The target is a bacterial DUF1018 domain-containing protein: MLDHKKLAVIHIVKKELKISEQEYRDTLEKISGVRSAKDLDNSDFQRLMRYFAKSGHYRASREGITFRQRMYIKHLLQDLAWDATHYTNFLKKYYKISETEALSKKEAGKVIESLKHILAGRK

The starting binder is a nanobody: EVQLVESGGGLVQAGGSLRLSCAASGSDSWDYFWGWYRQAPGKQRVVVASIDHVGTPAYSNSVKGRFTISRDNAKNTVYLQMNSLKPEDTAVYYCWLFPFGERGYWGQGTQVTVSS

The site is mostly helical. One part runs from target Leu80 to Tyr94, and another from around Ser114 into the C-terminal tail. The binder meets it with its three variable loops, the CDRs, and with framework residues. Numbering is sequential along each chain, with no antibody scheme.

All structures and changes in binding described here come from computation, and none has been measured. Each design is built on, and compared with, the best one so far, called the template. Substitutions are always in the binder.

Phe98Ala, in CDR3, gives a predicted loss. The phenylalanine lies against target Phe90, Tyr94, Ser114 and Ile118, bridging both parts of the site, and its backbone hydrogen-bonds to that tyrosine. The variant cannot be placed reliably, but a methyl group would probably leave this largely hydrophobic surface uncovered.

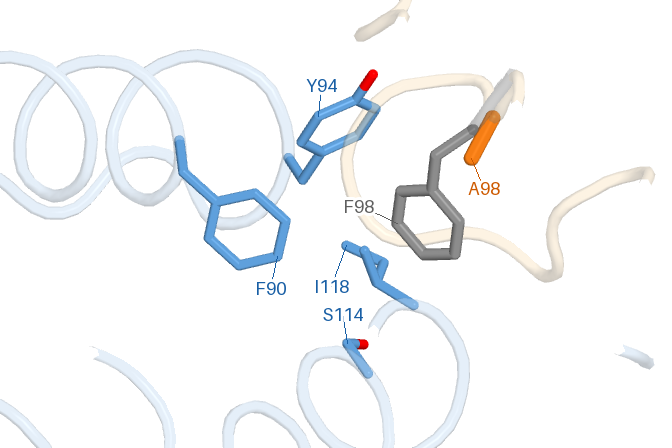
Phe98Ala overlaid on the template's pose, with the old side chain gray, the new one orange, and target Phe90, Tyr94, Ser114 and Ile118 blue. In every panel, a dashed line is a polar contact in that particular model; the discussion ignores those that don't recur across predictions.

Asp31Gly, in CDR1, also brings a predicted loss. Asp31 holds target Lys93 through a salt bridge and a backbone hydrogen bond. The new pose is uncertain, though glycine has no charge to offer the lysine and may loosen the loop as well.

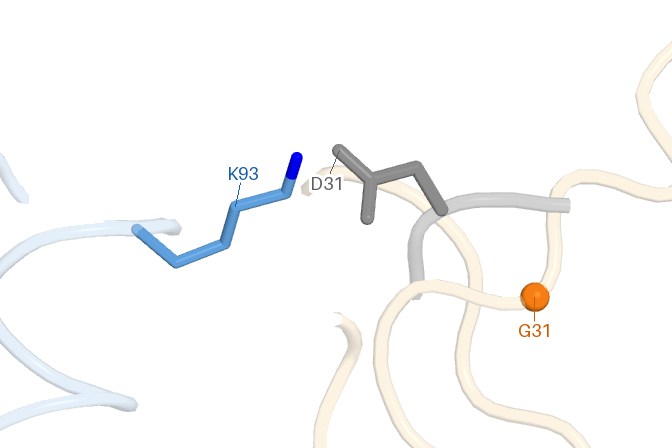
Asp31Gly near target Lys93, overlaid on the template's pose.

Pairing Asp31Leu with Ile51Arg in CDR2 leads to a predicted loss. Leucine is about the size of aspartate but cannot form the salt bridge to target Lys93. Ile51 only grazes target His86, and arginine brings length and charge to that spot. With no dependable pose, either or both could be responsible.

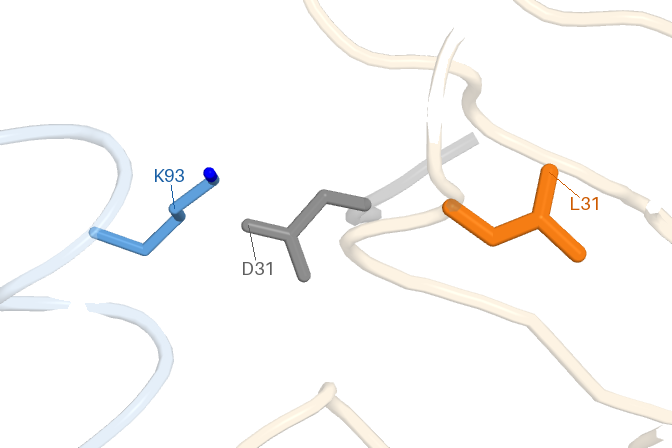
Asp31Leu near target Lys93, overlaid on the template's pose.

A predicted loss follows Phe33Gln with Phe98Asp. In CDR1, Phe33 nestles among target Trp82, His86, Asn89, Phe90 and Tyr94, sharing the last two with binder Phe98. The variant's contacts are unresolved, but swapping both rings for polar groups plausibly breaks up this aromatic cluster. Their separate costs are unknown.

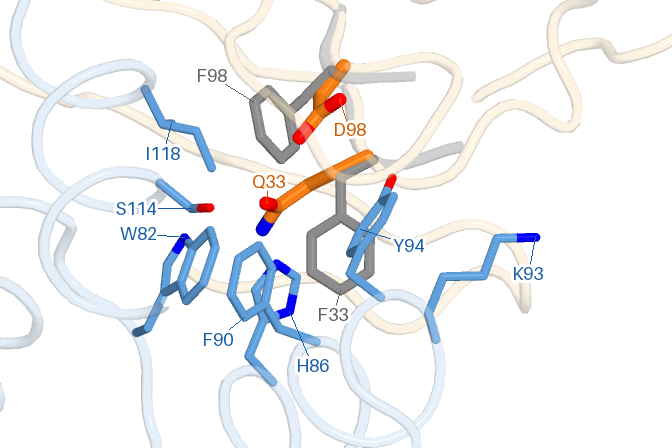
Phe33Gln and Phe98Asp overlaid on the template's pose, with target residues including Trp82, Phe90, Tyr94 and Ile118.

Thr56Asn, in CDR2, produces a predicted gain. The backbone hydrogen bond to target His86 survives, and asparagine adds contact with target Thr85, perhaps because its amide reaches farther along this polar stretch of helix. Elsewhere, binder Tyr37 settles against target Ile118, while binder Trp106 loses target His117. This design becomes the template.

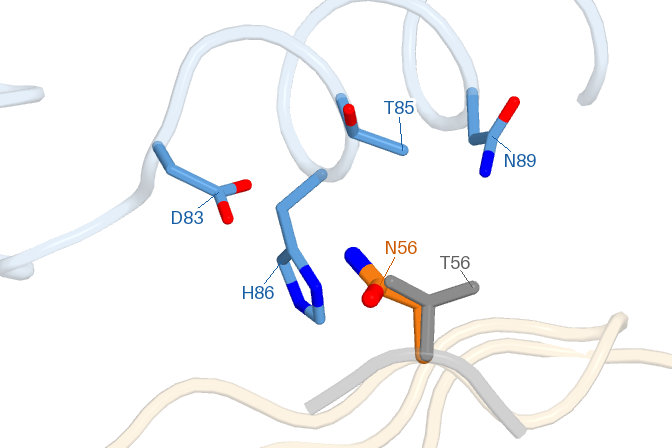
Thr56Asn with target Asp83, Thr85, His86 and Asn89.

With Asn56Ser, the result is a predicted loss. No trustworthy pose emerges, but serine, short like the original threonine, may fail to reach target Thr85. Any of the three could make the backbone bond to target His86, which suggests that the side chain matters too.

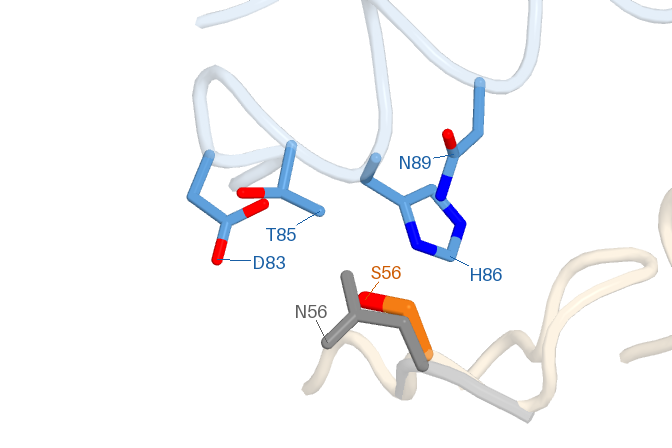
Asn56Ser overlaid on the template's pose, with target Asp83, Thr85, His86 and Asn89.

Ile51Ser causes a large predicted loss. Its faint contact with target His86 does not explain this, and the variant's placement is unclear. In nanobodies this isoleucine usually points inward and supports CDR2, so a polar replacement, whether serine or the earlier arginine, may unsettle the loop.

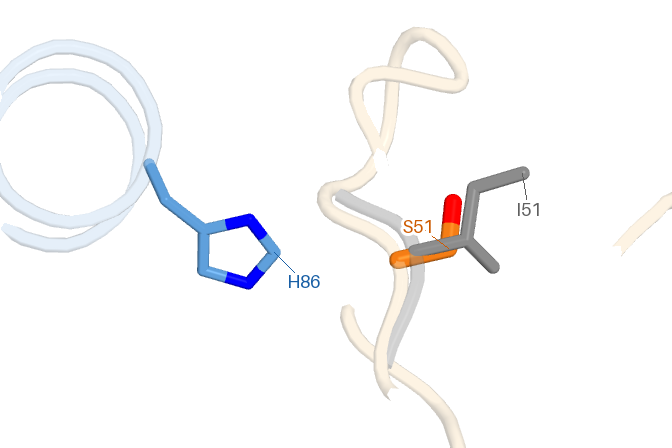
Ile51Ser near target His86.

Together, Phe98Leu and Glu102Pro give a large predicted loss. Both are in CDR3. Leucine stays hydrophobic but lacks the flat ring that meets target Phe90 and Tyr94. Proline constrains the chain where Glu102 makes a backbone hydrogen bond to target His117. The resulting pose is unreliable, and this design alone cannot separate the two effects.

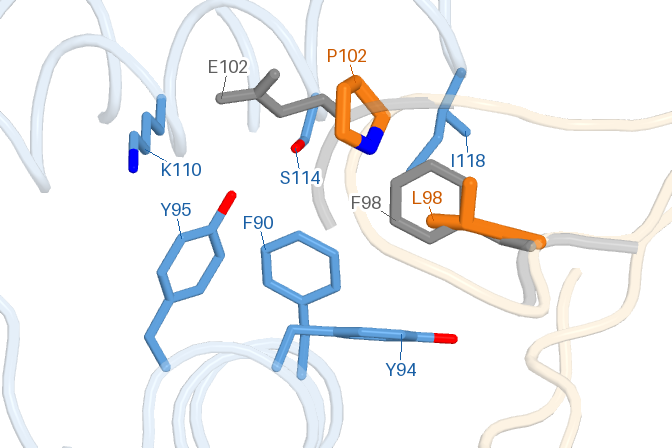
Phe98Leu and Glu102Pro with target residues including Phe90, Tyr94, Ser114 and Ile118.

For Asp31Lys, a loss is predicted. The substitution reverses the charge facing target Lys93, so repulsion could replace the salt bridge, although the pose is too uncertain to show it. The glycine and leucine variants also lost ground, making the missing negative charge the simplest shared explanation.

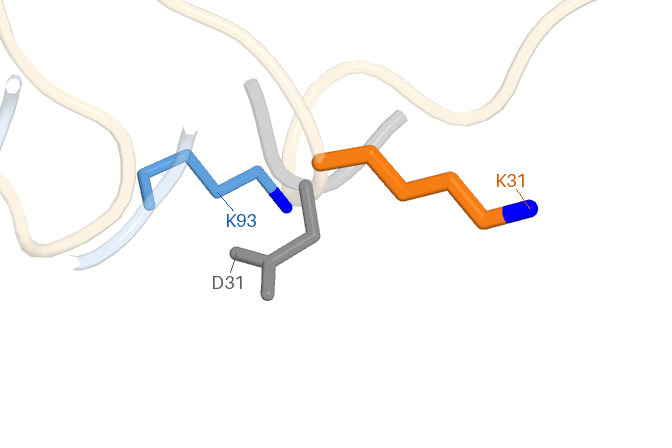
Asp31Lys near target Lys93.

Pro57His, in CDR2, results in a large predicted loss. The proline just brushes target His86 and the variant has no settled pose, so contacts explain little. Its rigid ring may help position binder Asn56 and Ala58, both of which engage that histidine.

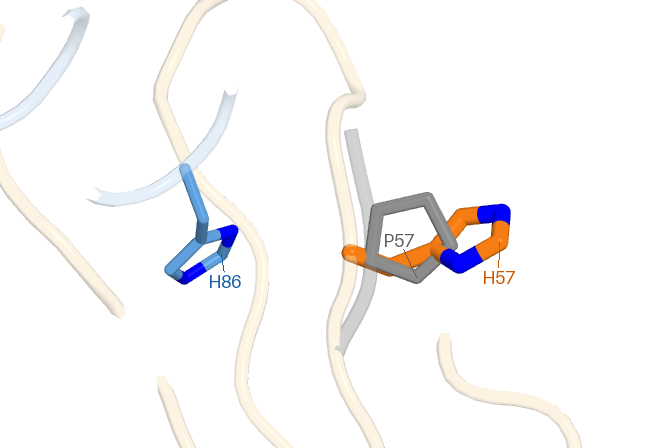
Pro57His near target His86, overlaid on the template's pose.

Phe98Leu on its own yields a large predicted loss. It is therefore sufficient for a setback as severe in kind as the one it shared with Glu102Pro. The pose is again doubtful, but alongside the alanine and aspartate variants, this suggests that the surface between target Phe90, Tyr94 and Ile118 needs a broad ring as well as hydrophobicity.

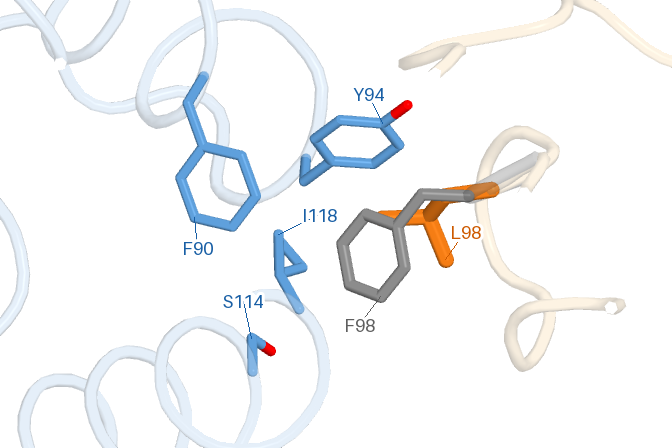
Phe98Leu overlaid on the template's pose, with target Phe90, Tyr94, Ser114 and Ile118.

Combining Phe33Ile with Asn56Tyr brings a large predicted loss. Branched isoleucine may fit poorly where a flat ring lay among target Trp82, Phe90 and Tyr94, and tyrosine may crowd target Thr85 and His86. Neither substitution is isolated, and no credible pose is available to check either idea.

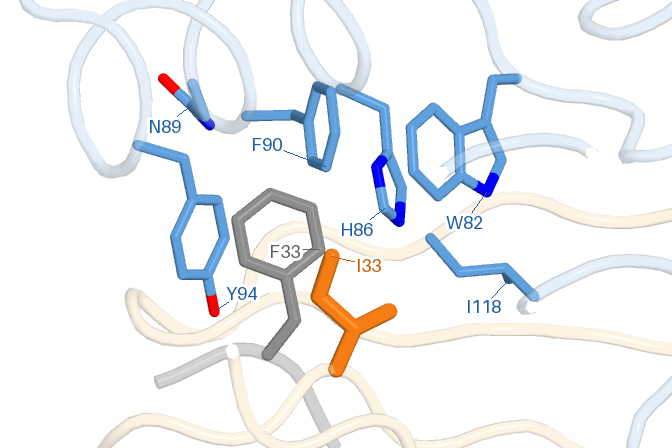
Phe33Ile with target residues including Trp82, His86, Phe90 and Tyr94.

A large predicted loss comes with Asp52Trp, in CDR2. The aspartate fits against target His86 and Asn89 and hydrogen-bonds to the latter. Tryptophan cannot accept that bond as a carboxylate does and is probably too bulky here, though its actual contacts remain unknown.

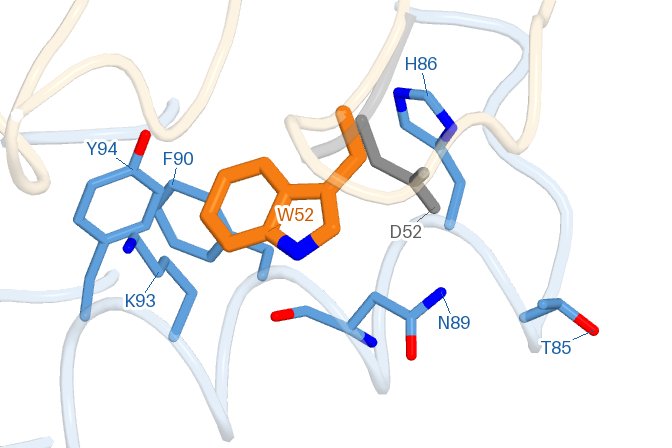
Asp52Trp overlaid on the template's pose, with target residues including His86 and Asn89.

Gly104Pro, in CDR3, delivers a predicted gain. Glycine makes only glancing contact with target Arg122 and Lys123, whereas the proline ring rests against target His117. Binder Arg103 now meets His117 too, and binder Val47 reaches target Leu119. Proline may both supply a compact nonpolar surface and stiffen the loop in a useful shape. The template now carries Asn56 and Pro104.

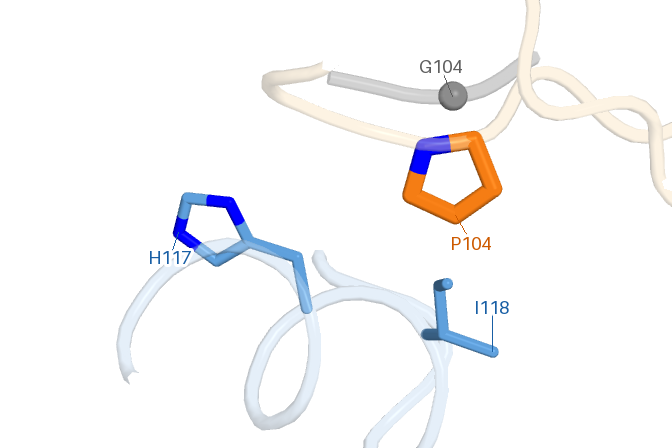
Gly104Pro with target His117 and Ile118.

Ile51Ser with Asn56Gly shows a large predicted loss. Glycine could keep the backbone bond to target His86, now the one contact at position 56, but it makes CDR2 more flexible. The variant cannot be positioned with confidence. Since Ile51Ser was already very costly alone, little can be concluded about the glycine.

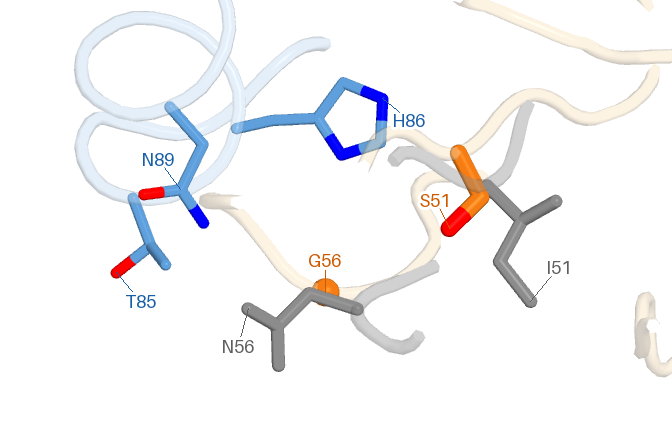
Asn56Gly and Ile51Ser overlaid on the template's pose, with target Thr85, His86 and Asn89.

Pro99Gly, in CDR3, leaves predicted binding essentially unchanged. Either residue only skims target Tyr94. Binder Arg45 gains a hydrogen bond to the backbone of target Ala120, while binder Val47, Gly101 and Trp106 lose contacts with target Leu119, Ser114 and Lys123, respectively. This proline appears dispensable, but with no advantage to removing it, the template stays.

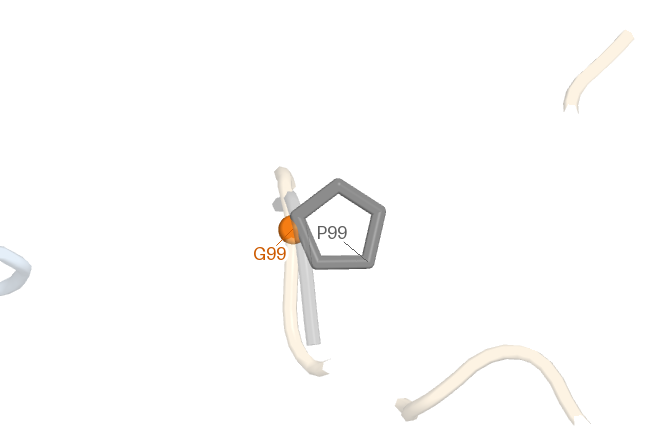
Pro99Gly, with no target residue close enough to be drawn.

Pro104Tyr gives a predicted loss. Tyrosine keeps the contact with target His117 and extends to target Gly121, Arg122 and Lys123, hydrogen-bonding to their backbones. However, binder Arg103 loses His117, and binder Asp52 no longer lies against target His86. Proline outperforms both glycine and tyrosine, so its hold on the loop's shape may be worth more than extra contacts with a possibly mobile tail.

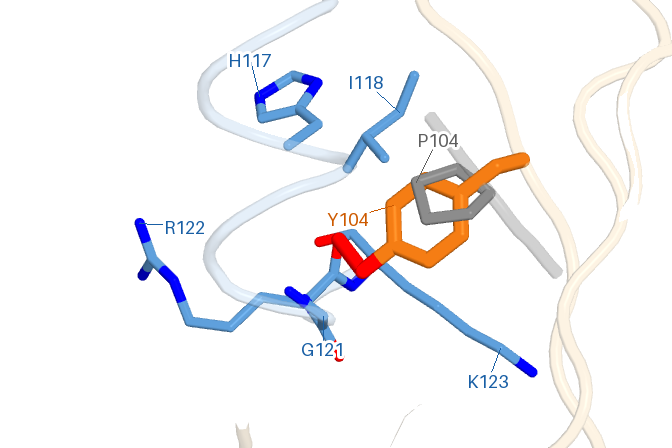
Pro104Tyr with target His117, Ile118, Gly121, Arg122 and Lys123.

His53Asn in CDR2, together with Glu102Pro, makes for a predicted gain. Asn53 keeps the histidine's contact with target Lys93 but gives up target Asn89. Pro102 trades the backbone bond to target His117 for contact with target Glu113, and binder Gly101 loses its backbone bond to target Ser114. Removing a negative charge near Glu113, or stiffening CDR3 further, could help, but neither substitution can be credited alone. Glu102Pro is evidently tolerated here, with Phe98 intact, and both substitutions enter the template.

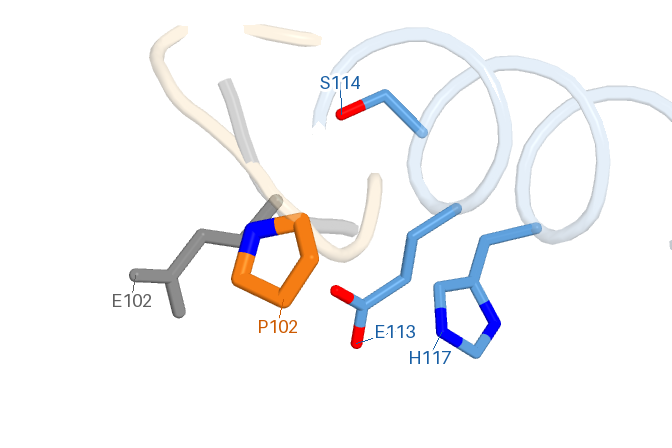
Glu102Pro with target Glu113, Ser114 and His117.

Asp52Tyr incurs a large predicted loss. As with tryptophan, a bulky ring replaces the small acid that fits against target His86 and hydrogen-bonds to target Asn89. The pose is uncertain, but both results suggest limited room, a need for the carboxylate, or both.

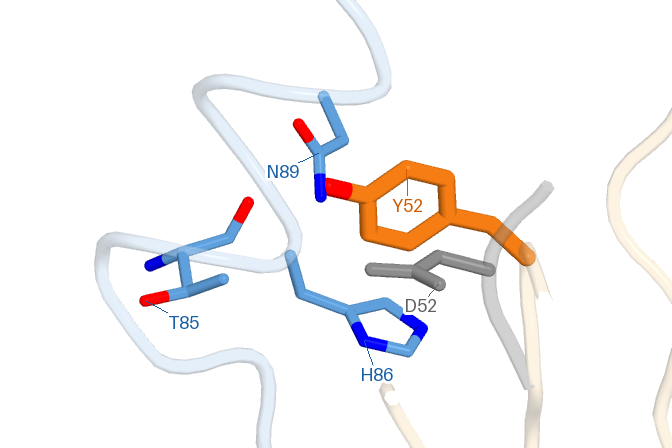
Asp52Tyr overlaid on the template's pose, with target Thr85, His86 and Asn89.

The best design overall carries His53Asn, Thr56Asn, Glu102Pro and Gly104Pro. It shows a large predicted gain over the start, and its interface is modelled with confidence. Its sequence is: EVQLVESGGGLVQAGGSLRLSCAASGSDSWDYFWGWYRQAPGKQRVVVASIDNVGNPAYSNSVKGRFTISRDNAKNTVYLQMNSLKPEDTAVYYCWLFPFGPRPYWGQGTQVTVSS

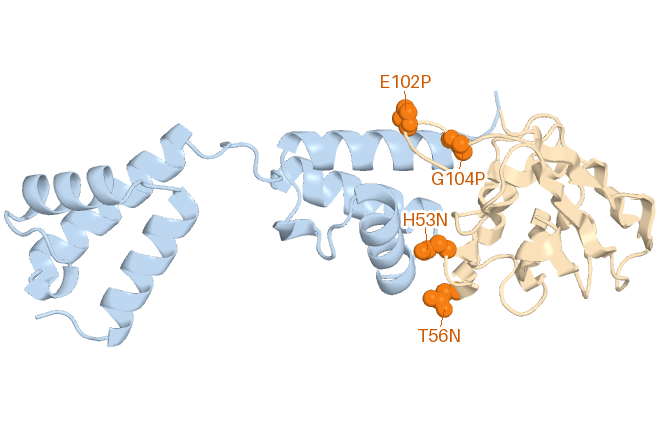
The whole final complex, with the target pale blue, the binder pale orange, and side chains that differ from the start as orange spheres.

The predictions favor an aromatic center, with binder Phe33 and Phe98 covering target Trp82, Phe90, Tyr94 and Ile118. The evidence is firmer for Phe98, since Phe33 changes only in pairs. Around that center, they favor an acid at binder position 31 facing target Lys93, aspartate at 52 against target His86 and Asn89, and asparagine at 56. Binder Ile51 and Pro57 are worth keeping, probably as supports for CDR2.

Toward the target's C-terminus, the predictions favor a compact, rigid proline at binder position 104 against target His117 and Ile118, while Pro102 and Asn53 are supported as a pair. Framework residues Tyr37, Arg45 and Trp106 also contact this end of the target, though their importance is untested. The predictions argue against small or aliphatic side chains at 98, removal of the negative charge at 31, polar residues at 51, and bulky rings at 52 or 104, even when a ring adds contacts.